Designing a minibinder against a Sphingobium AraC-family regulator

A phenylalanine sits on a helix of the target, a large hydrophobic ring with an arginine about a turn away on either side. The site extends from there across histidines, serines, threonines and further arginines. The protein is an AraC-family transcriptional regulator from Sphingobium, possibly just one domain of it.

Target sequence: MLHLFRRIERQGNNDAPAGLDHQTMLRITEHIEANLGEAIHFDELALDAEMSRCRFFSAFRQSMGVTPHRYVTQRRVQLAACLIRSTDQELSQIALESGFSSQSHLTSTFRRMLGMTPYQYRMRRH

Starting 78-residue minibinder: SKEERIYDVVLEHEDELYYVAYGFPEDKEEMRQAVKRFMESVLSSISPEKLEELGITLEEVEELFKELAKERLGVDLN

Predicted structure:
Amino acid sequence: MLHLFRRIERQGNNDAPAGLDHQTMLRITEHIEANLGEAIHFDELALDAEMSRCRFFSAFRQSMGVTPHRYVTQRRVQLAACLIRSTDQELSQIALESGFSSQSHLTSTFRRMLGMTPYQYRMRRH
Amino acid sequence: SKEERIYDVVLEHEDELYYVAYGFPEDKEEMRQAVKRFMESVLSSISPEKLEELGITLEEVEELFKELAKERLGVDLN
Repeated sequence: MLHLFRRIERQGNNDAPAGLDHQTMLRITEHIEANLGEAIHFDELALDAEMSRCRFFSAFRQSMGVTPHRYVTQRRVQLAACLIRSTDQELSQIALESGFSSQSHLTSTFRRMLGMTPYQYRMRRH
Repeated sequence: SKEERIYDVVLEHEDELYYVAYGFPEDKEEMRQAVKRFMESVLSSISPEKLEELGITLEEVEELFKELAKERLGVDLN
């Protein structure tokens, strides 16, 4: 329900005075970077930051400008783009190494973010 | 491919899915019910014309939605 979205927004605004402190932000982004190819569980990151899931979500958005999921997705697409430029690996393998569930998942996400498919992106180098 | 088109439909709602799920941080059954109702809302919002245009079915969209809910949120909607 879209009404639920507004309810969540009101709660976050009242209880989210500041973003993540600098050390927490560095630790979280370093964890994400080290684990892009694997599952990333935001509940565990929130717990490590000593925050509820709601507060963590709000604080992360305040500090990073995007949701935790969107941040991870952006980093995964960037990693995939790097692998496409620097290797001749199969796109299905790049998808898995970049943390996507399949080549189809990578392709849909990559196209939405970069405006072209991974295959098209690779062909531009040649 | 058909799979990519199904992902396109489901991923359009991914940010809102997380907003819905994070609104119930302490009660996992409430979270499950909220995610289920959100999925049903998304499925009912897809026009038959769009499904025909994309060559996909509601069942295929529902299946991927359930897989992502389980994988991303640990929520079983079956």

All structures here are computed, and each effect on binding comes from a calculated interface score rather than a measurement.

The binder lays its first helix along the site. Its E3, E4, Y7 and D8 meet the target stretch from S101 to R111, its E14 and D15 meet H69 and R70, and its Y18, Y19 and Y22 gather around that phenylalanine, target F57. Every mutation is made in the binder and judged against the current lead, initially this design.

Round 1 tries Y7F, which leaves the score about level and is not kept. The ring still packs against target S104 and H105 but loses its hydrogen bond to S101, suggesting that the hydroxyl is dispensable.

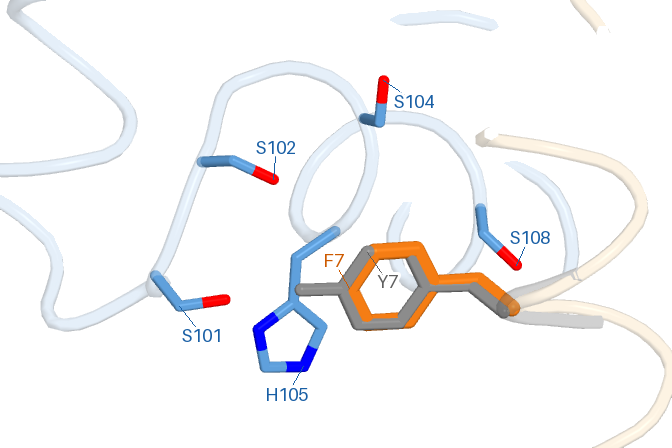
Y7F near target S101, S104 and H105, with the old side chain gray, the new one orange and target residues blue. The close-ups each come from a single predicted structure, whose polar contacts are dashed; the discussion ignores those that don't recur across predictions.

In round 2, V20A is expected to leave affinity essentially unchanged, so the lead stands. Neither side chain makes steady contact with the target. Binder E4 loses its salt bridge to target R111, at no evident cost.

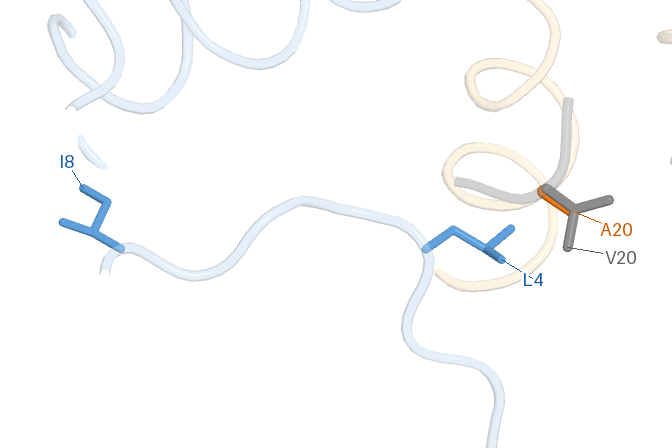
V20A with target L4 and I8.

E4D+E16D, in round 3, is far inferior by the score and yields no reliable docking. Binder E4 had packed on target S104 and T107 and paired with R111, while E16 had no steady partner. Aspartate is shorter and less favorable in helices, so either reach or helix stability could be responsible.

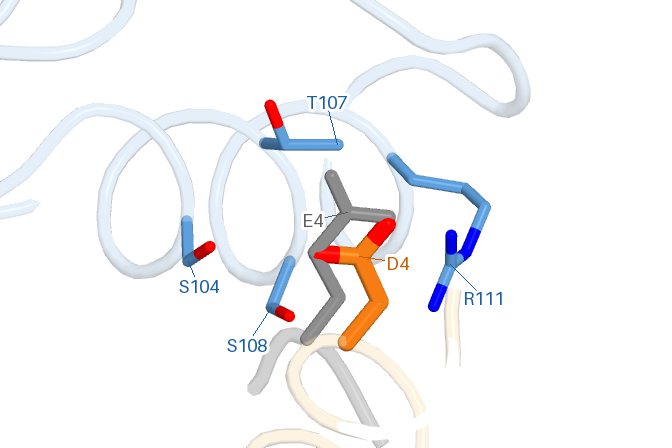
E4D beside target S104, T107 and R111.

Round 4 brings Y19D+Y22D, which scores much like the lead and is set aside. Binder position 19 trades packing on target F57 and R61, and a hydrogen bond to R61, for a salt bridge with that arginine. Position 22 keeps F57 but loses R53. Charge pairing may compensate for the lost aromatic surface.

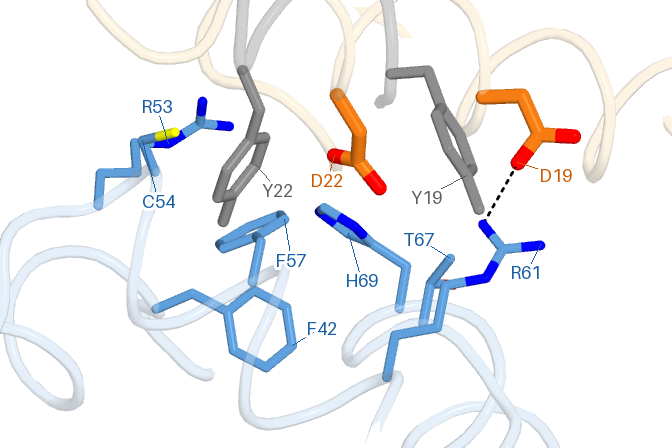
Y19D+Y22D around target R53, F57 and R61.

L11W follows in round 5 and is expected to reduce affinity sharply. The leucine only grazes target S108, T109 and R112, and with tryptophan the model cannot place the binder dependably. There is probably too little room for an indole.

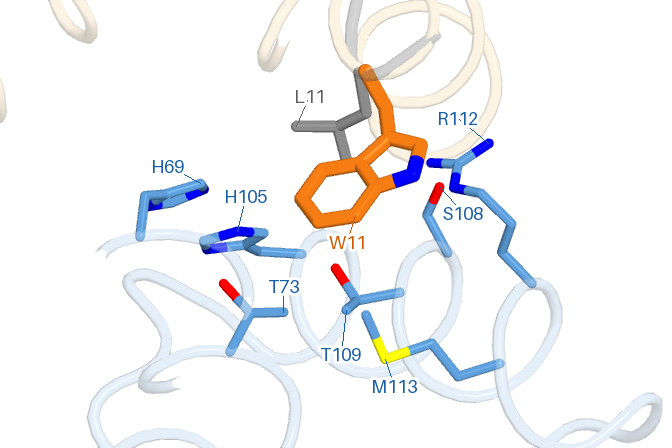
L11W facing target S108, T109 and R112.

With D15S, round 6 is far inferior by the score. Serine cannot replace the salt bridge from binder D15 to target R70, and no trustworthy complex emerges. This charge pair looks like an anchor.

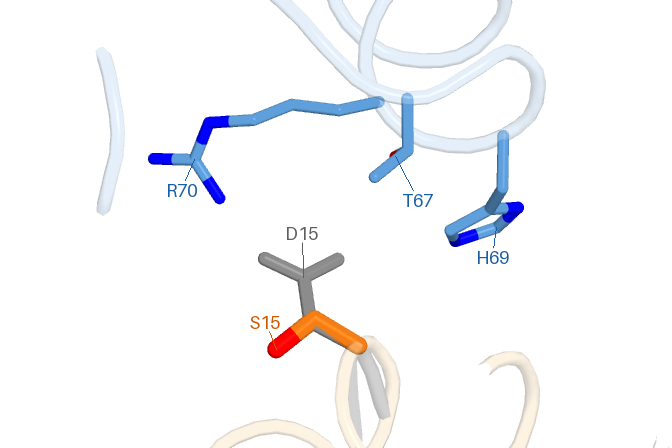
D15S laid onto the earlier design's pose, near target H69 and R70.

Round 7 tests R72N, which is expected to enhance affinity greatly and becomes the current lead. The arginine, on the binder's fourth helix, had hydrogen-bonded to target H105, whereas the asparagine has no steady partner. The E4 bridge to target R111 also goes. These losses don't explain the gain, though removing a long cation near an arginine-rich surface may help.

In this new lead, binder Y19 also reaches target F5, I8 and T67, and binder K28 pairs with target D43.

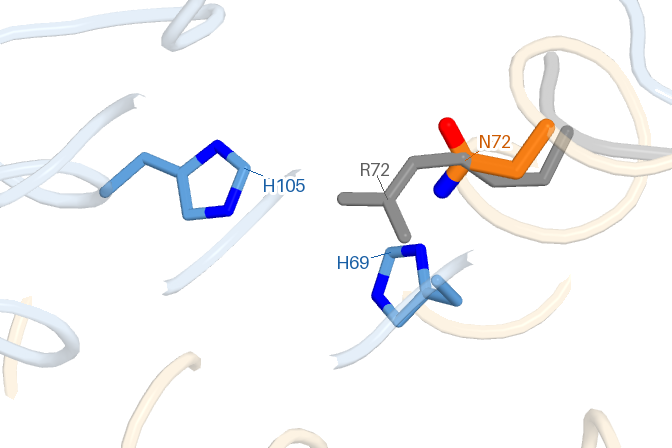
R72N with target H69 and H105.

E14P, in round 8, proves far inferior by the score, with no credible docking. The glutamate had packed against and hydrogen-bonded to target H69. Proline removes that side chain and probably distorts the main binding helix as well.

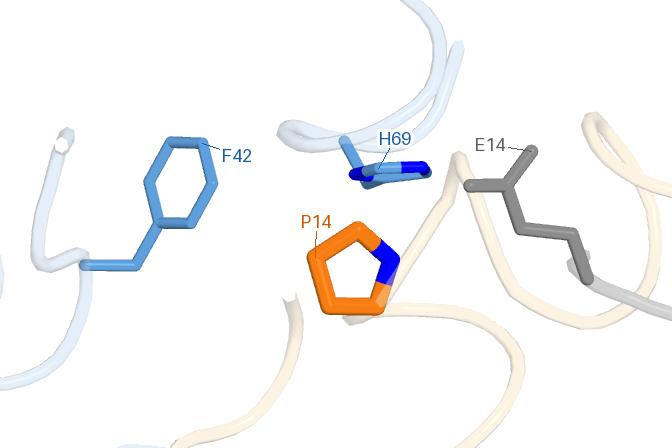
E14P laid onto the earlier design's pose, beside target F42 and H69.

Round 9 combines V20A+E71R and is expected to reduce affinity. Binder position 20 loses a faint touch on target L4, position 71 still just brushes S101, and the backbone of binder E4 loses a hydrogen bond to target S108. Since V20A was neutral on the starting design, suspicion falls on the added positive charge, though E71R is not tested alone.

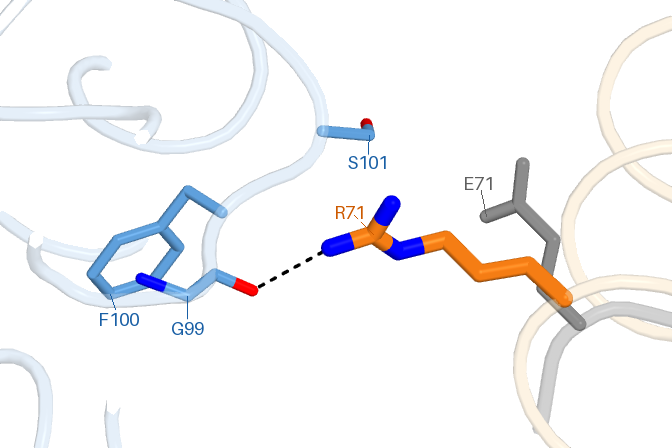
E71R near target G99, F100 and S101.

For D15L+Y19F in round 10, the result is far inferior by the score, and the binder's placement becomes uncertain. Leucine cannot pair with target R70, and phenylalanine lacks the hydroxyl to bond with R61. Losing binder D15 could be enough, judging by D15S, but the effects are not separated.

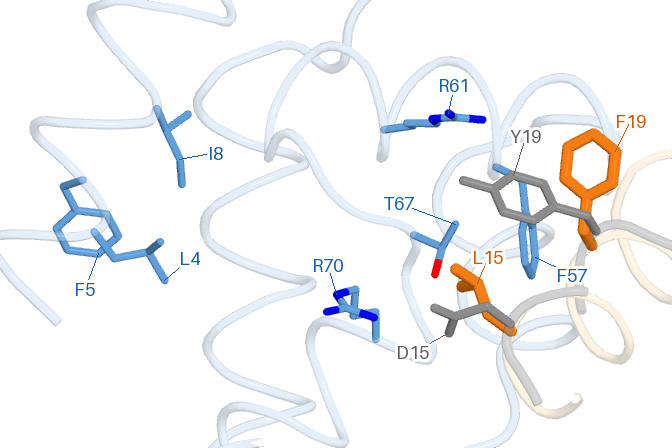
D15L+Y19F with target F57, R61, T67 and R70.

Round 11, E3F+K28E, is expected to reduce affinity severely and gives no dependable complex. Binder E3 had hydrogen-bonded to target S104, which a phenyl ring cannot do, and glutamate at 28 would repel the former salt-bridge partner, target D43. Either could account for the drop.

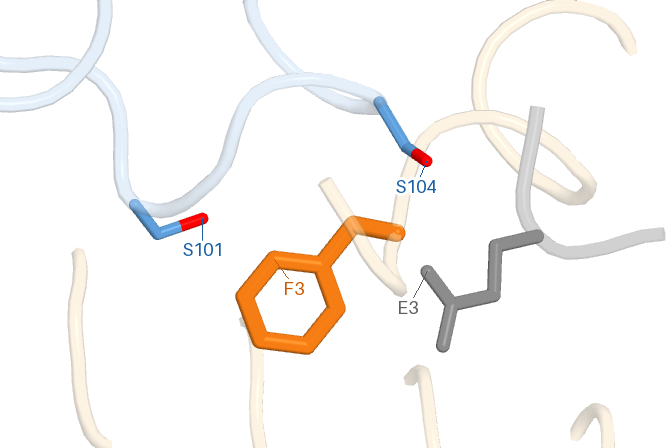
E3F laid onto the earlier design's pose, near target S101 and S104.

F24Y makes no appreciable difference to the score in round 12 and is not adopted. This binder loop residue shifts from skimming target R7 to skimming R53, and the added hydroxyl finds no steady partner.

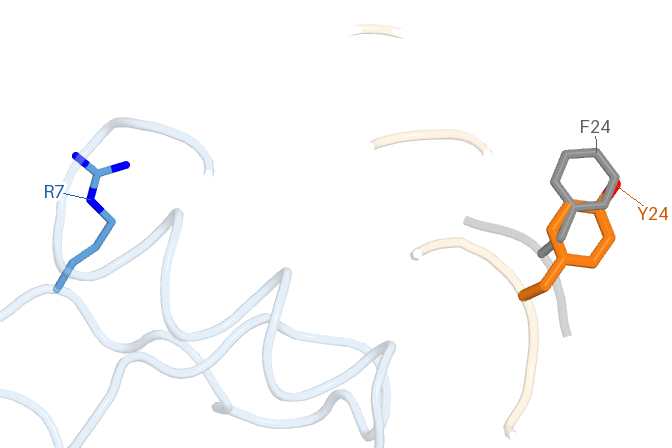
F24Y with target R7.

In round 13, L11D+Y19E is far inferior by the score. Both new acids form salt bridges, binder D11 with target R112 and E19 with R61, and binder E4 regains R111. Position 19 keeps target F57, however, while giving up F5, I8 and T67. That lost packing, or the cost of partly burying a charge at 11, may outweigh the bridges. An acid at 19 was tolerated in round 4, but on a lead without that wider packing.

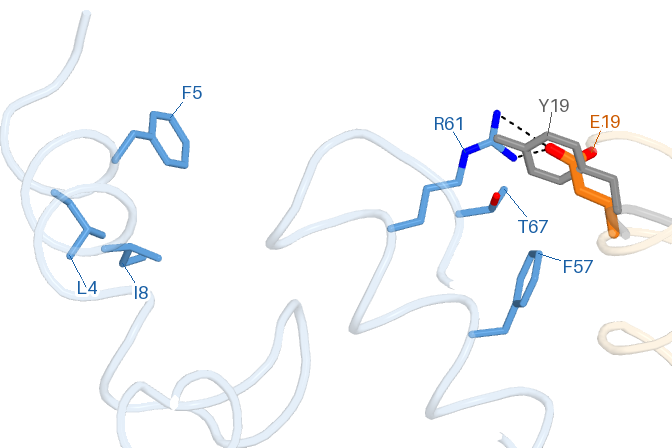
Y19E among target F5, I8, F57, R61 and T67.

Round 14 introduces Q33E, and a steep reduction in affinity is expected. The glutamine, on the binder's second helix, has no steady target contact, yet the variant cannot be docked with confidence. The contacts offer no explanation.

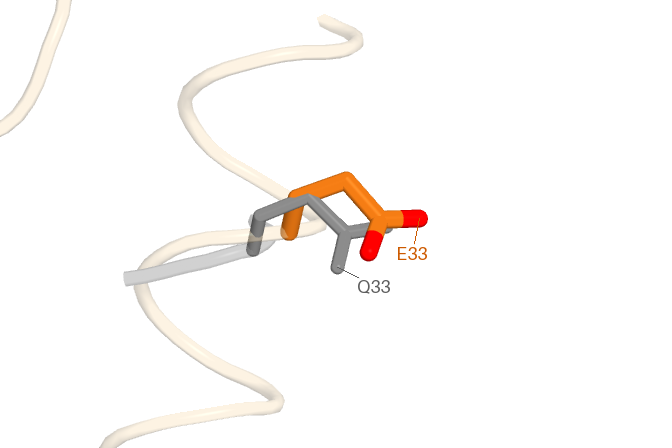
Q33E laid onto the earlier design's pose, with no target residue close enough to draw.

Y18D+G74Q, in round 15, is superior by the score and takes over as the current lead. The tyrosine had packed on and hydrogen-bonded to target H69. The aspartate keeps that packing but bonds to and packs on T67. Binder Q74 adds a hydrogen bond and packing with target H41, where glycine offered nothing, and binder N72 now engages H69 in the same ways. The smaller residue at 18 may let this polar network assemble, but neither mutation can be credited alone.

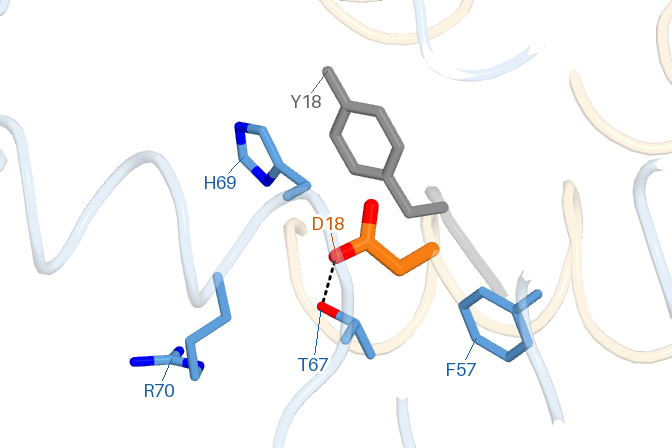
Y18D beside target F57, T67, H69 and R70.

Round 16 applies S1N+F24Y, which is expected to enhance affinity, and both mutations are carried forward. Binder position 1 loses a marginal touch on target S104, and position 24 only grazes C54 before and after, so the contacts don't account for the gain. F24Y was neutral on an earlier lead, which leaves S1N, the combination or the new background as candidates.

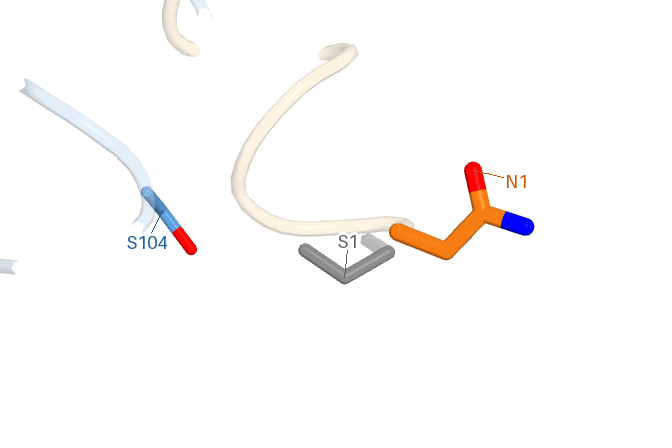
S1N near target S104.

L68E is inferior by the score in round 17. Both side chains make only glancing contact with target H105, but binder E26 loses its packing on target C54. The leucine may help hold the binder's helices together, making this an indirect effect.

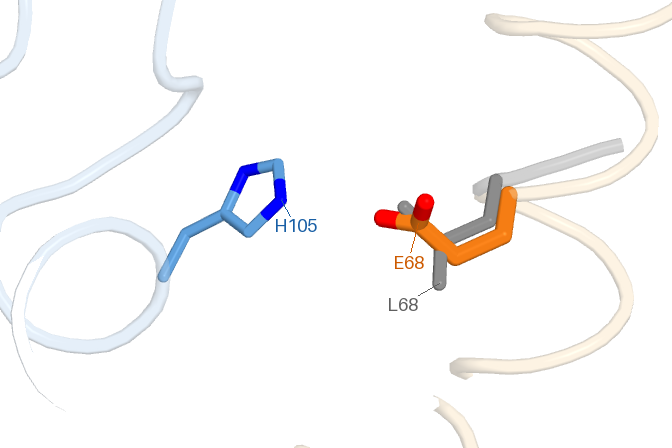
L68E with target H105.

Round 18 pairs D8W+E12D and is expected to reduce affinity heavily, with no reliable binding arrangement. Binder D8 had hydrogen-bonded to target S108 and paired with R111, while E12 merely brushed R112. Swapping that small anion for a bulky ring is the likelier cause, although it is not isolated.

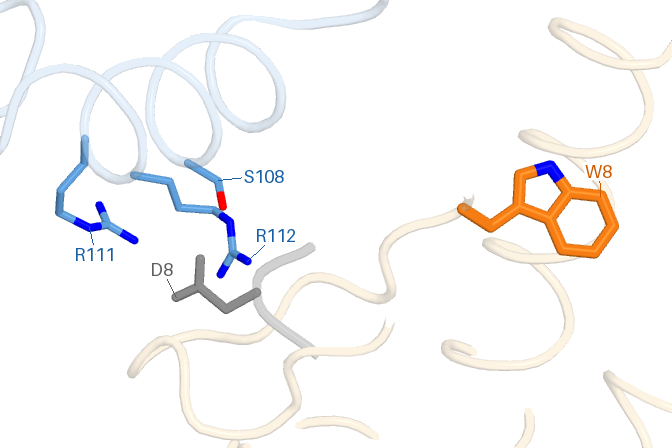
D8W laid onto the earlier design's pose, near target S108, R111 and R112.

The best design is the lead from round 16, carrying S1N+Y18D+F24Y+R72N+G74Q. It is far superior to the start by the score, and its interface is predicted with confidence.

Final sequence: NKEERIYDVVLEHEDELDYVAYGYPEDKEEMRQAVKRFMESVLSSISPEKLEELGITLEEVEELFKELAKENLQVDLN

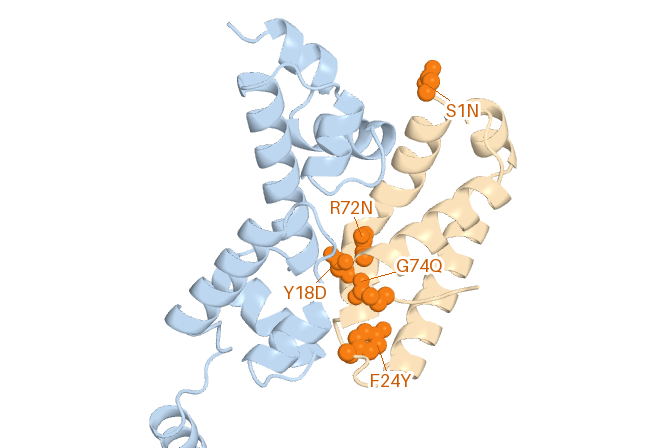
The final complex, with the target pale blue, the binder pale orange and side chains that differ from the start as orange spheres.

For this target, the predictions favor a continuous binder helix with acids in specific places: D15 against target R70, E14 against H69, E4 and D8 around S108 and R111, and E3 at S102 and S104. The evidence is most direct for D15, since E14 was replaced only by proline and the others only in pairs. Between the acids, a ring at binder position 7 covers target S104 and H105, and L11 packs on R112. Binder Y19 and Y22 cover target F57 and its flanking arginines, although aspartates were tolerated there on the starting design, and binder E26 and M31 close around target R53.

The predictions also favor polar side chains at binder positions 18, 72 and 74, here aspartate, asparagine and glutamine, addressing target T67, H69 and H41. They disfavor arginine at 72, tryptophan at 11, proline at 14 and loss of the charge at 15, and probably bulk at 8 and arginine at 71. Adding acid indiscriminately is not favored either, despite the target's arginines: glutamate at binder position 33 or 68 is predicted to weaken binding even with little or no direct contact.